# Side-chain variants of a minibinder against a Streptomyces DUF4913 protein

A surface that is acidic at one end and aromatic at the other confronts a binder with two kinds of chemistry: carboxylates that are costly to strip of water, and nonpolar rings that are favorable to bury. The site examined here, on a DUF4913 domain-containing protein from Streptomyces, combined both. All structures and effects on binding were computed, and none was measured.

Target sequence: MADTEATEATEPASTPAAPAGEKKPPPPQRWVWSDMDLDEREARLGEMTLWVDWLIKTYDIRNQVARCWYRHPRIVEHLTALYTGWFRTYAGDPTKLGLRSEAEWIKDLYAFLPRLNSASCQTSHMETPAPTLTADDKAFSEWLDEPPTFFAAERFHPAKAQKLRMAEEAKAAAEVRAARKESEEKKES

Starting minibinder, 65 residues: QTIPERMEDISANFQKLYHVIKRLRAEGYDLSSSELKRKLYSYIANHEGVITEEEFTEYIKSLLA

The two are predicted to dock like this:
């Protein structure tokens, strides 16, 4: 009677009956809430609610996370970043992680804690205006038309910009020396 | 089952729920009830492993009956 192993064999691993391939859904690479329709947002918030509950209980941070967090886009975005980072750290391929990945995630959690609450929502939710993704901002549009001196390397990285200028000057000087030497060689011929 | 493994299954189940809901709504089912949504989230929260689309569909229809 070989049907027990034949059952495993005729459900052969080559044509797996129970799992259609391996059960390894990739972790979310990027959660962009504005790209989700209503059904997807509700499902994703449901998923996050279960994780946030685990997080609060595991790290004993009930008082640092607003009870109405899902009503605050700012808090939702911070928790989303923590969740996706957690997934990469704890559910991802450990051979792709640095030696301090878990400790760095925990440090990020504690750095985020002041951002996970709303002082105005201590007893009940206080609504704030949603941010506008296409807000009309004349000042910003006018700034975009200015010359790009604000983004010049010197304004952001002055020491790096100086190193680049010195390297360019040295290269230019070397090119001048090479050109002069080549010209001198041609005159001798 | 570790917490990351459980969250992998939960994530897959919520993604699958989203697709099943869109399909059933397109077939004419009314899935707007808050009670239905609470039951579906509880169903996923209490389920071990991956739920198939067939299992989701059967469960949802049983709640609508």
């Amino acid at each position: 009677m070989a049907d027990t192993e034949a059952t495993e064999a005729t459900e052969p691993a080559s044509t797996p009956a129970a799992p259609a391939g391996e059960k390894k859904p990739p972790p979310p690479q990027r959660w962009v809430w504005s790209d989700m329709d209503l059904d997807e947002r509700e499902a994703r918030l449901g998923e996050m609610t279960l994780w946030v509950d685990w997080l609060i209980k595991t790290y004993d941070i009930r008082n640092q996370v607003a009870r109405c967090w899902y009503r605050h886009p700012r808090i939702v975005e911070h928790l989303t970043a923590l969740y996706t980072g957690w997934f990469r750290t704890y559910a991802g391929d450990p051979t792709k992680l640095g030696l301090r990945s878990e400790a760095e995630w925990i440090k990020d959690l504690y750095a985020f804690l002041p951002r996970l609450n709303s002082a105005s929502c201590q007893t009940s939710h206080m609504e704030t205006p949603a941010p506008t993704l296409t807000a009309d901002d004349k000042a910003f549009s006018e700034w975009l038309d200015e010359p790009p001196t604000f983004f010049a390397a010197e304004r952001f990285h002055p020491a790096k910009a100086q190193k680049l200028r010195m390297a360019e000057e040295a290269k230019a000087a070397a090119e001048v020396r090479a050109a002069r030497k080549e010209s001198e060689e041609k005159k001798e011929s | 089952q570790t917490i990351p493994e459980r969250m992998e299954d939960i994530s897959a189940n919520f993604q699958k729920l989203y697709h099943v809901i869109k399909r059933l709504r397109a077939e004419g089912y009314d899935l707007s009830s808050s009670e239905l949504k609470r039951k579906l989230y509880s169903y996923i929260a209490n389920h071990e492993g991956v739920i198939t689309e067939e299992e989701f569909t059967e469960y949802i229809k049983s709640l609508l009956a």

In the starting model, the binder's first helix spanned the site. Its Ile3, Pro4 and Met7 lay on an aromatic patch around target Trp86, its Ile10, Ser11 and Phe14 crossed the middle near target Glu47 and Leu50, and its Tyr18, Lys22 and Arg25 met target Asp37, Asp39 and Glu40. The second helix contributed Lys37, Tyr41 and Ala45. Each variant was made from, and compared with, the best sequence up to that point, called the working design.

## 1. I21M

I21M left predicted binding essentially unchanged and was not retained. Binder Ile21, in the first helix, had only grazed target Asp39, and methionine found no lasting contact in a shifted pose. The position appeared to be peripheral.

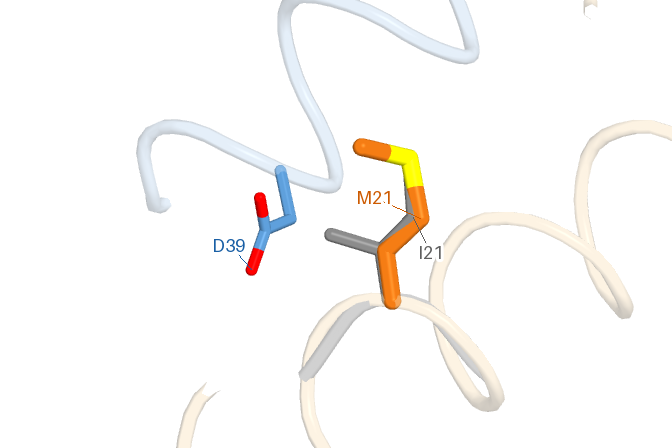
I21M near target Asp39, with the old binder laid onto the new pose, the old side chain in gray, the new one in orange and the target in blue. In every panel, a dashed line is a polar contact in that particular model; the text goes by what most predictions agree on, which may be fewer bonds.

## 2. I3V and M7L

The variant carrying I3V and M7L was much less likely to bind, by the model. Binder Ile3 had rested on target Trp54 and Trp86, and Met7 among target Trp51, Tyr83, Trp86 and Phe87, but the variant could not be placed reliably. Both mutations preserved nonpolar character, suggesting that reach or shape mattered at one position or both.

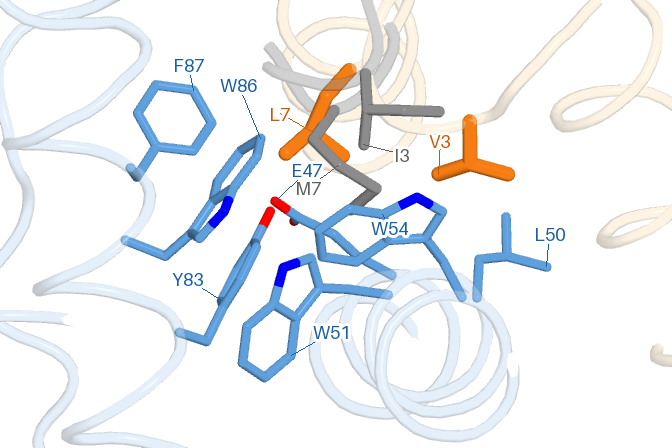
I3V and M7L beside target Trp51, Trp54, Tyr83, Trp86 and Phe87.

## 3. S11N and F14W

Together, S11N and F14W were predicted to impair binding severely. Binder Ser11 had hydrogen-bonded to target Glu47, while Phe14 had covered target Ala43, Gly46, Glu47 and Leu50. No dependable pose emerged afterward. Either larger side chain may have crowded the closely apposed helices.

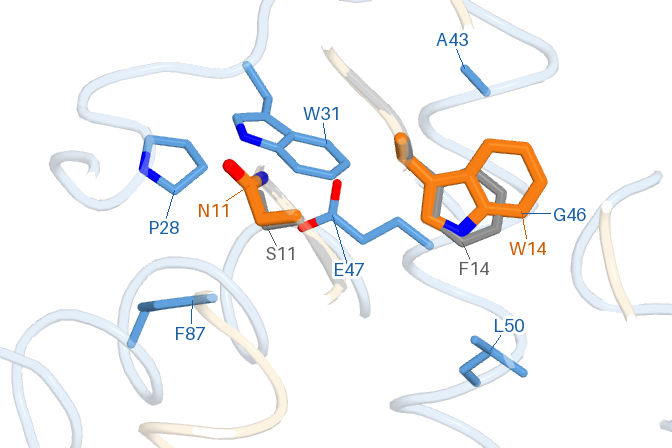
S11N and F14W laid onto the earlier design's pose, near target Ala43, Gly46, Glu47 and Leu50.

## 4. F14L

F14L alone gave a far poorer predicted binder. With the ring gone from binder position 14, the model settled on no convincing complex. Target Ala43 and Gly46 offer little side-chain bulk, and phenylalanine probably filled the resulting shallow surface better than the smaller, branched leucine could.

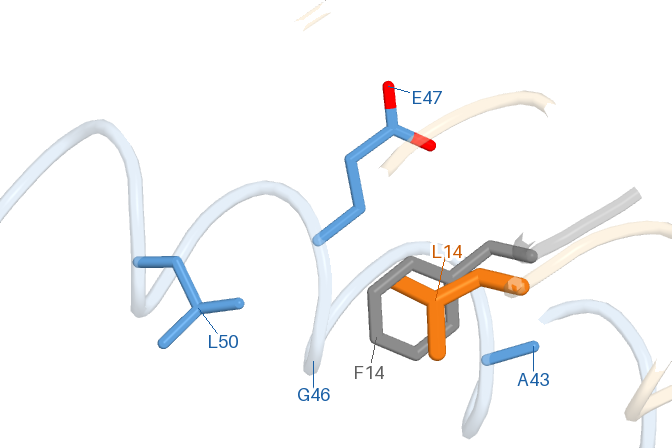
F14L opposite target Ala43, Gly46, Glu47 and Leu50.

## 5. M7Y and Y18N

With M7Y and Y18N, the modelled interface deteriorated. Binder Tyr7 still touched target Trp51 and Trp86, and it met Leu50 through packing and a backbone hydrogen bond, but it lacked methionine's contacts with Tyr83 and Phe87. Binder Asn18 touched only target Asp39, giving up Glu40 and the hydrogen bond to Asp37. The pose shifted, and binder Tyr41 came against target Gly46. A rigid ring may have fitted the aromatic patch less well than flexible methionine, although this variant could not separate the mutations.

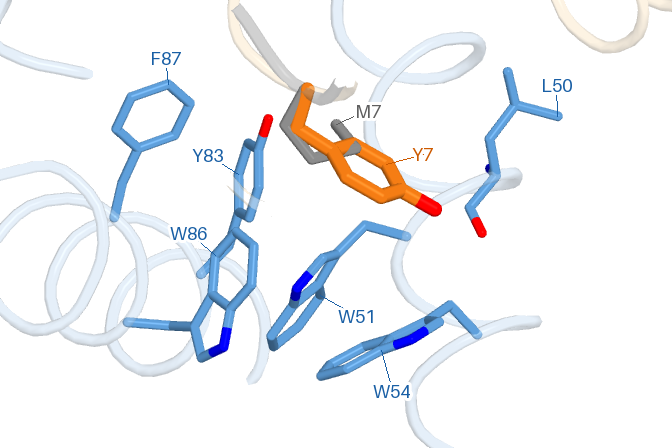
M7Y among target Leu50, Trp51, Tyr83, Trp86 and Phe87, with the old binder laid onto the new pose.

## 6. P4W and S11Y

P4W combined with S11Y made the modelled interaction much weaker. Binder Pro4 had sat against target Trp86, Tyr90 and Ala91, and Ser11 had bonded to target Glu47. The variant's placement was too uncertain to assign contacts. Large rings replaced compact residues at both positions, so steric crowding was a plausible cause.

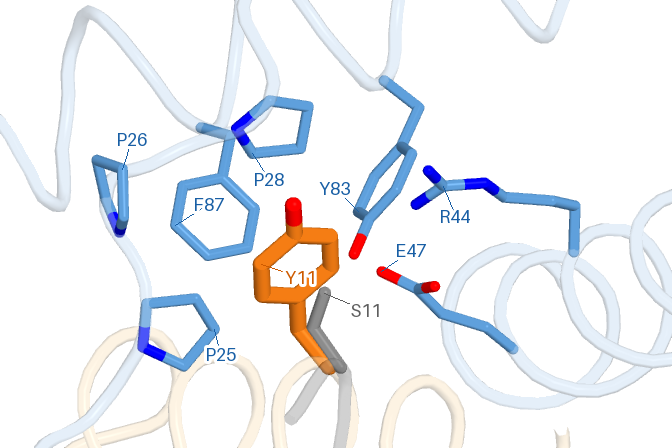
S11Y with surrounding target residues, including Arg44, Glu47, Tyr83 and Phe87.

## 7. R25K and Y41F

The pair R25K and Y41F was predicted to improve binding, and both mutations entered the working design. Binder Lys25 preserved arginine's salt bridge to target Asp39. On the second helix, Tyr41 had hydrogen-bonded to the backbone of target Glu42, whereas Phe41 lay against target Gly46, Thr49 and Leu50. The pose shifted, and binder Ser11 gained packing against target Glu47. Removing the hydroxyl may have freed the ring to settle on a less polar surface, but neither mutation was examined alone.

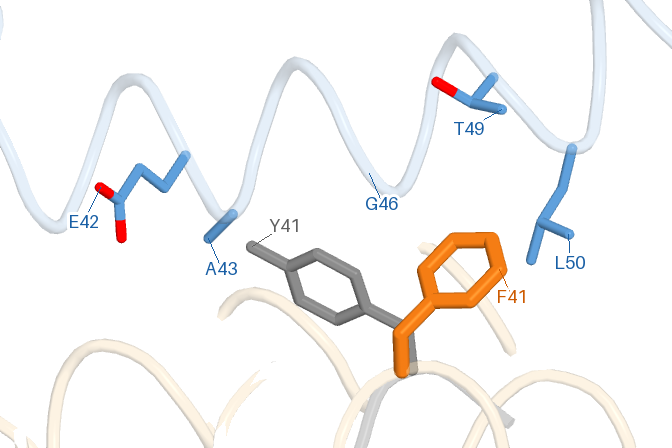
Y41F beside target Glu42, Gly46, Thr49 and Leu50.

## 8. I10Y and Y18R

Introducing I10Y and Y18R produced a poorer predicted binder. The new side chains kept their predecessors' neighbors, with Tyr10 on target Leu50 and Arg18 on target Asp39 and Glu40. The binder moved, however: its Met7 reached target Glu47, while its Lys22 and Lys25 lost their salt bridges to Asp37 and Asp39. Those losses may have outweighed any benefit of extra positive charge near the acidic patch.

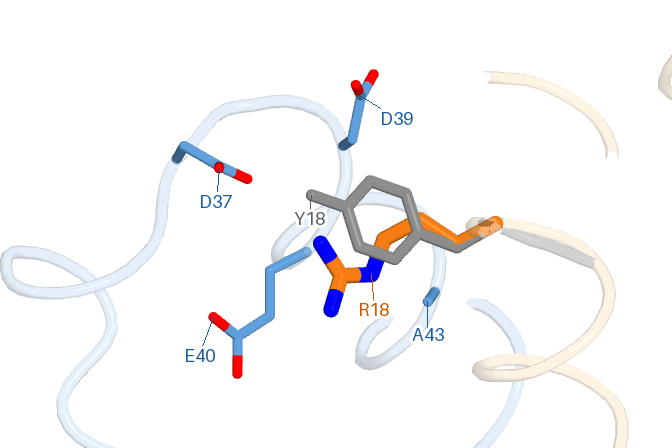
Y18R near target Asp37, Asp39 and Glu40, with the old binder laid onto the new pose.

## 9. Y18N

The Y18N variant was about as likely to bind as the working design, by the model, and was not adopted. Binder Tyr18 had touched target Asp39 and Glu40, and asparagine kept only Glu40. The ring thus seemed dispensable, which pointed to M7Y as the likelier liability in variant 5, although the background differed.

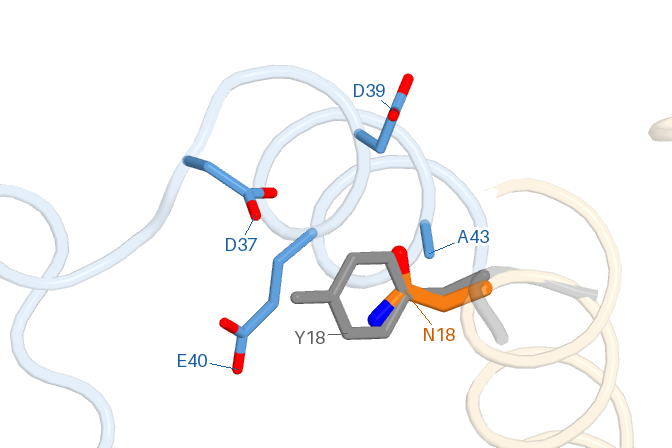
Y18N facing target Asp37, Asp39, Glu40 and Ala43.

## 10. P4A

After P4A, the modelled interaction was of similar strength, so proline stayed. Alanine at binder position 4 maintained contact with target Tyr90 and Ala91 but did not reach Trp86. Its favorable helix propensity may have offset the smaller contact surface.

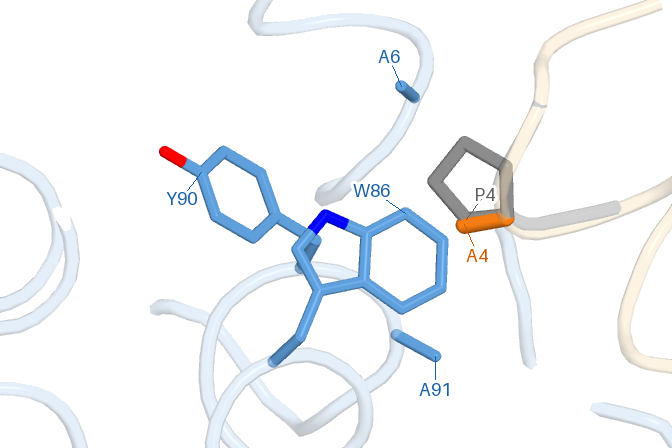
P4A beside target Trp86, Tyr90 and Ala91, with the old binder laid onto the new pose.

## 11. K22R

K22R had no appreciable effect on predicted binding and was not carried forward. Arginine formed the same salt bridge to target Asp37 as lysine had, and binder Tyr18 picked up a contact with target Ala43. Either cation apparently suited Asp37, which lies in a loop.

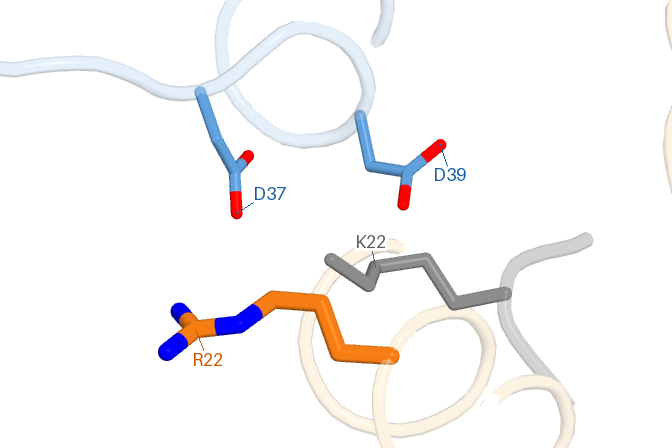
K22R near target Asp37 and Asp39.

## 12. F41W

F41W weakened the modelled interaction. Binder Phe41 had spanned target Gly46, Thr49 and Leu50, but tryptophan met only Gly46. Binder Ser11 also lost its packing against target Glu47, although Tyr18 gained target Ala43. The larger indole probably could not lie as closely on this surface as a phenyl ring.

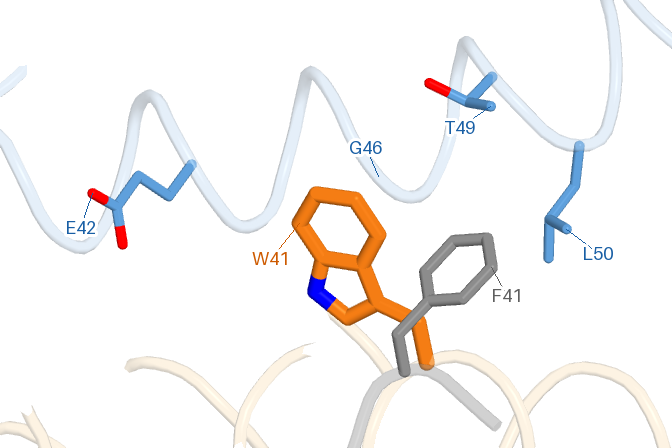
F41W opposite target Glu42, Gly46, Thr49 and Leu50.

## 13. P4V

With P4V the modelled interface improved, and the mutation joined R25K and Y41F in the working design. Binder Val4 touched target Trp86, Tyr90 and Ala91, as proline had, and Met7 recovered a contact with target Phe87 seen in the starting model. Valine offers more nonpolar bulk than alanine without proline's backbone constraint, which may have seated this end of the helix better.

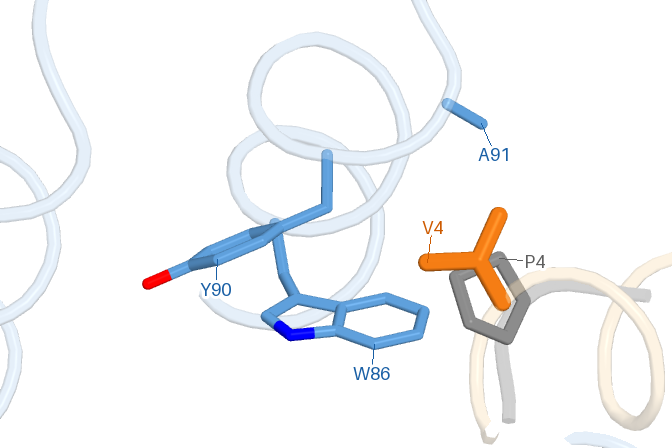
P4V against target Trp86, Tyr90 and Ala91.

## 14. Y18E and K25H

Y18E and K25H together made the design far less likely to bind, by the model. In the working design, Tyr18 had hydrogen-bonded to target Asp37 and touched Asp39 and Glu40. Glu18 still touched Glu40 but placed a negative charge close to both it and Asp37. Binder His25 offered a hydrogen bond to target Asp39 in place of a salt bridge, and Ser11 lost its packing against target Glu47. Charge repulsion and the exchange of lysine for mostly neutral histidine could both have contributed.

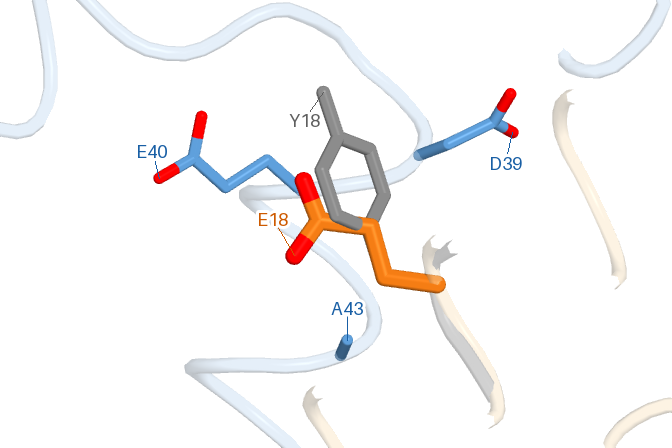
Y18E near target Asp39, Glu40 and Ala43, with the old binder laid onto the new pose.

## 15. F14L

In the updated working design, F14L was predicted to impair binding greatly. This time a pose was obtained, in which binder Leu14 touched target Ala43 and Glu47 but no longer covered Gly46. Binder Ser11 and Phe41 lost packing against target Glu47 and Thr49, respectively, while Met7 gained contact with Glu47. Alongside variant 4, this suggested that the phenyl ring both filled the center of the site and helped position its neighbors.

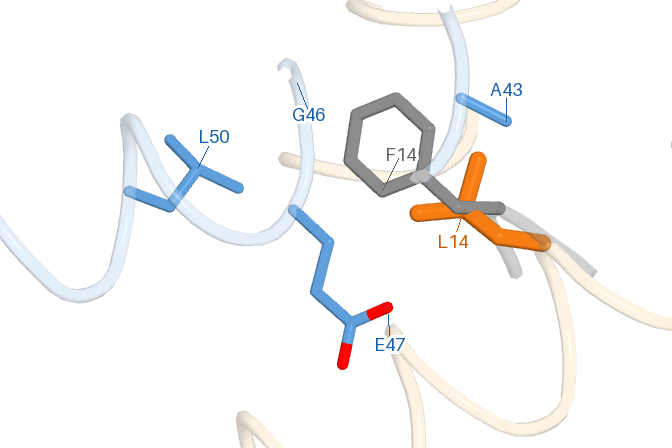
F14L beside target Ala43, Gly46, Glu47 and Leu50.

## 16. I3S and K25H

The combination of I3S and K25H was a much poorer predicted binder. Binder Ile3 had covered target Trp54 and Trp86, and Lys25 had paired with target Asp39, but no trustworthy arrangement was found for the variant. Small, polar serine is ill suited to covering tryptophans. However, K25H was shared with variant 14, so the loss could not be assigned to I3S alone.

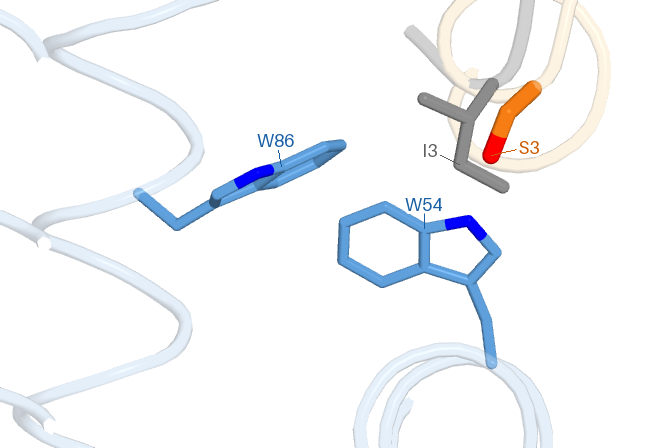
I3S laid onto the earlier design's pose, beside target Trp54 and Trp86.

## 17. K22Y and F41D

On introduction of K22Y and F41D, the modelled interface deteriorated sharply. Neither new side chain held a persistent contact, so the binder lost both its salt bridge to target Asp37 and the ring that had lain on target Gly46, Thr49 and Leu50. Aspartate also brought negative charge toward an already acidic target. The share of each mutation remained unresolved.

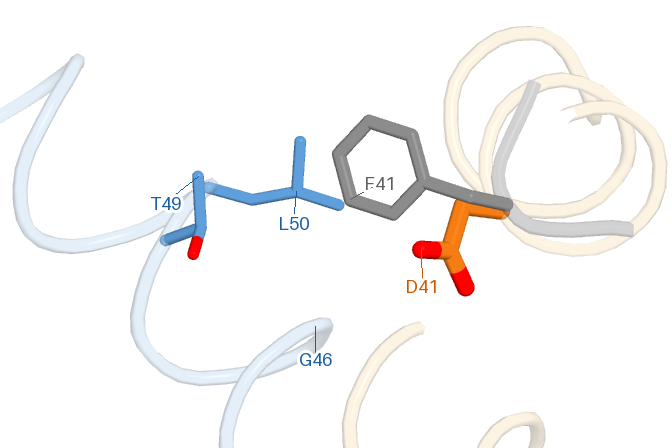
F41D opposite target Gly46, Thr49 and Leu50.

## 18. I3V and E8K

I3V with E8K gave a comparable predicted binder, and neither mutation was kept. Binder Val3 retained isoleucine's contacts with target Trp54 and Trp86. Lys8 touched target Phe87, as glutamate had, and also Ala91. The apparent tolerance of valine suggested that M7L was the main problem in variant 2, although the background differed and compensation by E8K could not be excluded.

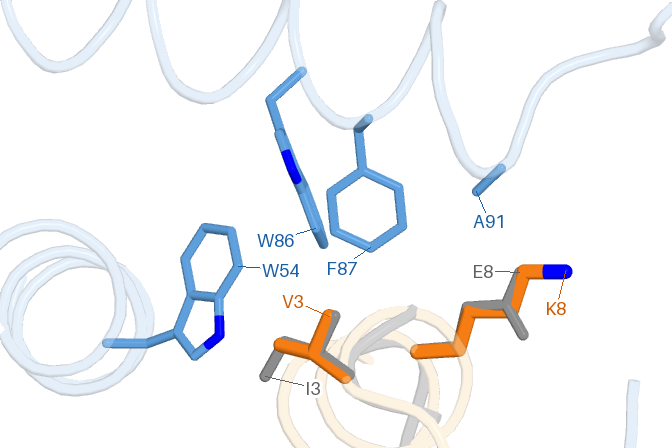
I3V and E8K near target Trp54, Trp86, Phe87 and Ala91, with the old binder laid onto the new pose.

## The final design and the preferences of the site

The best design of the series was variant 13, which carried P4V, R25K and Y41F. It was a far better predicted binder than the starting sequence, and its interface was modelled with confidence.

Final sequence: QTIVERMEDISANFQKLYHVIKRLKAEGYDLSSSELKRKLFSYIANHEGVITEEEFTEYIKSLLA

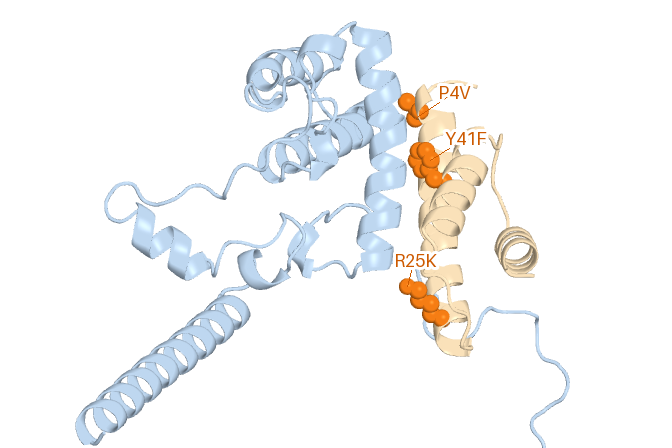
The whole final complex, with the target in pale blue, the binder in pale orange and the side chains changed by P4V, R25K and Y41F as orange spheres.

At the aromatic patch around target Trp86, the predictions favored nonpolar binder side chains of moderate size: isoleucine or probably valine at position 3, valine over proline or alanine at 4, and flexible methionine at 7. In the middle, they favored phenylalanine at binder positions 14 and 41, both lying against target Gly46. Single mutations gave the clearest warnings there, against leucine at 14 and tryptophan at 41. Small Ser11, bonded to target Glu47, also seemed worth preserving, although it was only replaced alongside other residues, as was Met7.

At the acidic end, the predictions favored cations able to form salt bridges: lysine or arginine at binder position 22 for target Asp37, and a positive charge at 25 for Asp39. Binder Lys37 paired with target Glu42 but was never varied. Positions 8, 18 and 21 allowed some substitution. Paired mutations argued, less directly, against acidic residues at 18 or 41, serine at 3, histidine at 25 and large rings at 4, 7 or 11. Overall, the predictions favored a binder that matched the nonpolar surface closely in size and shape and met the target's carboxylates with well-placed positive charge.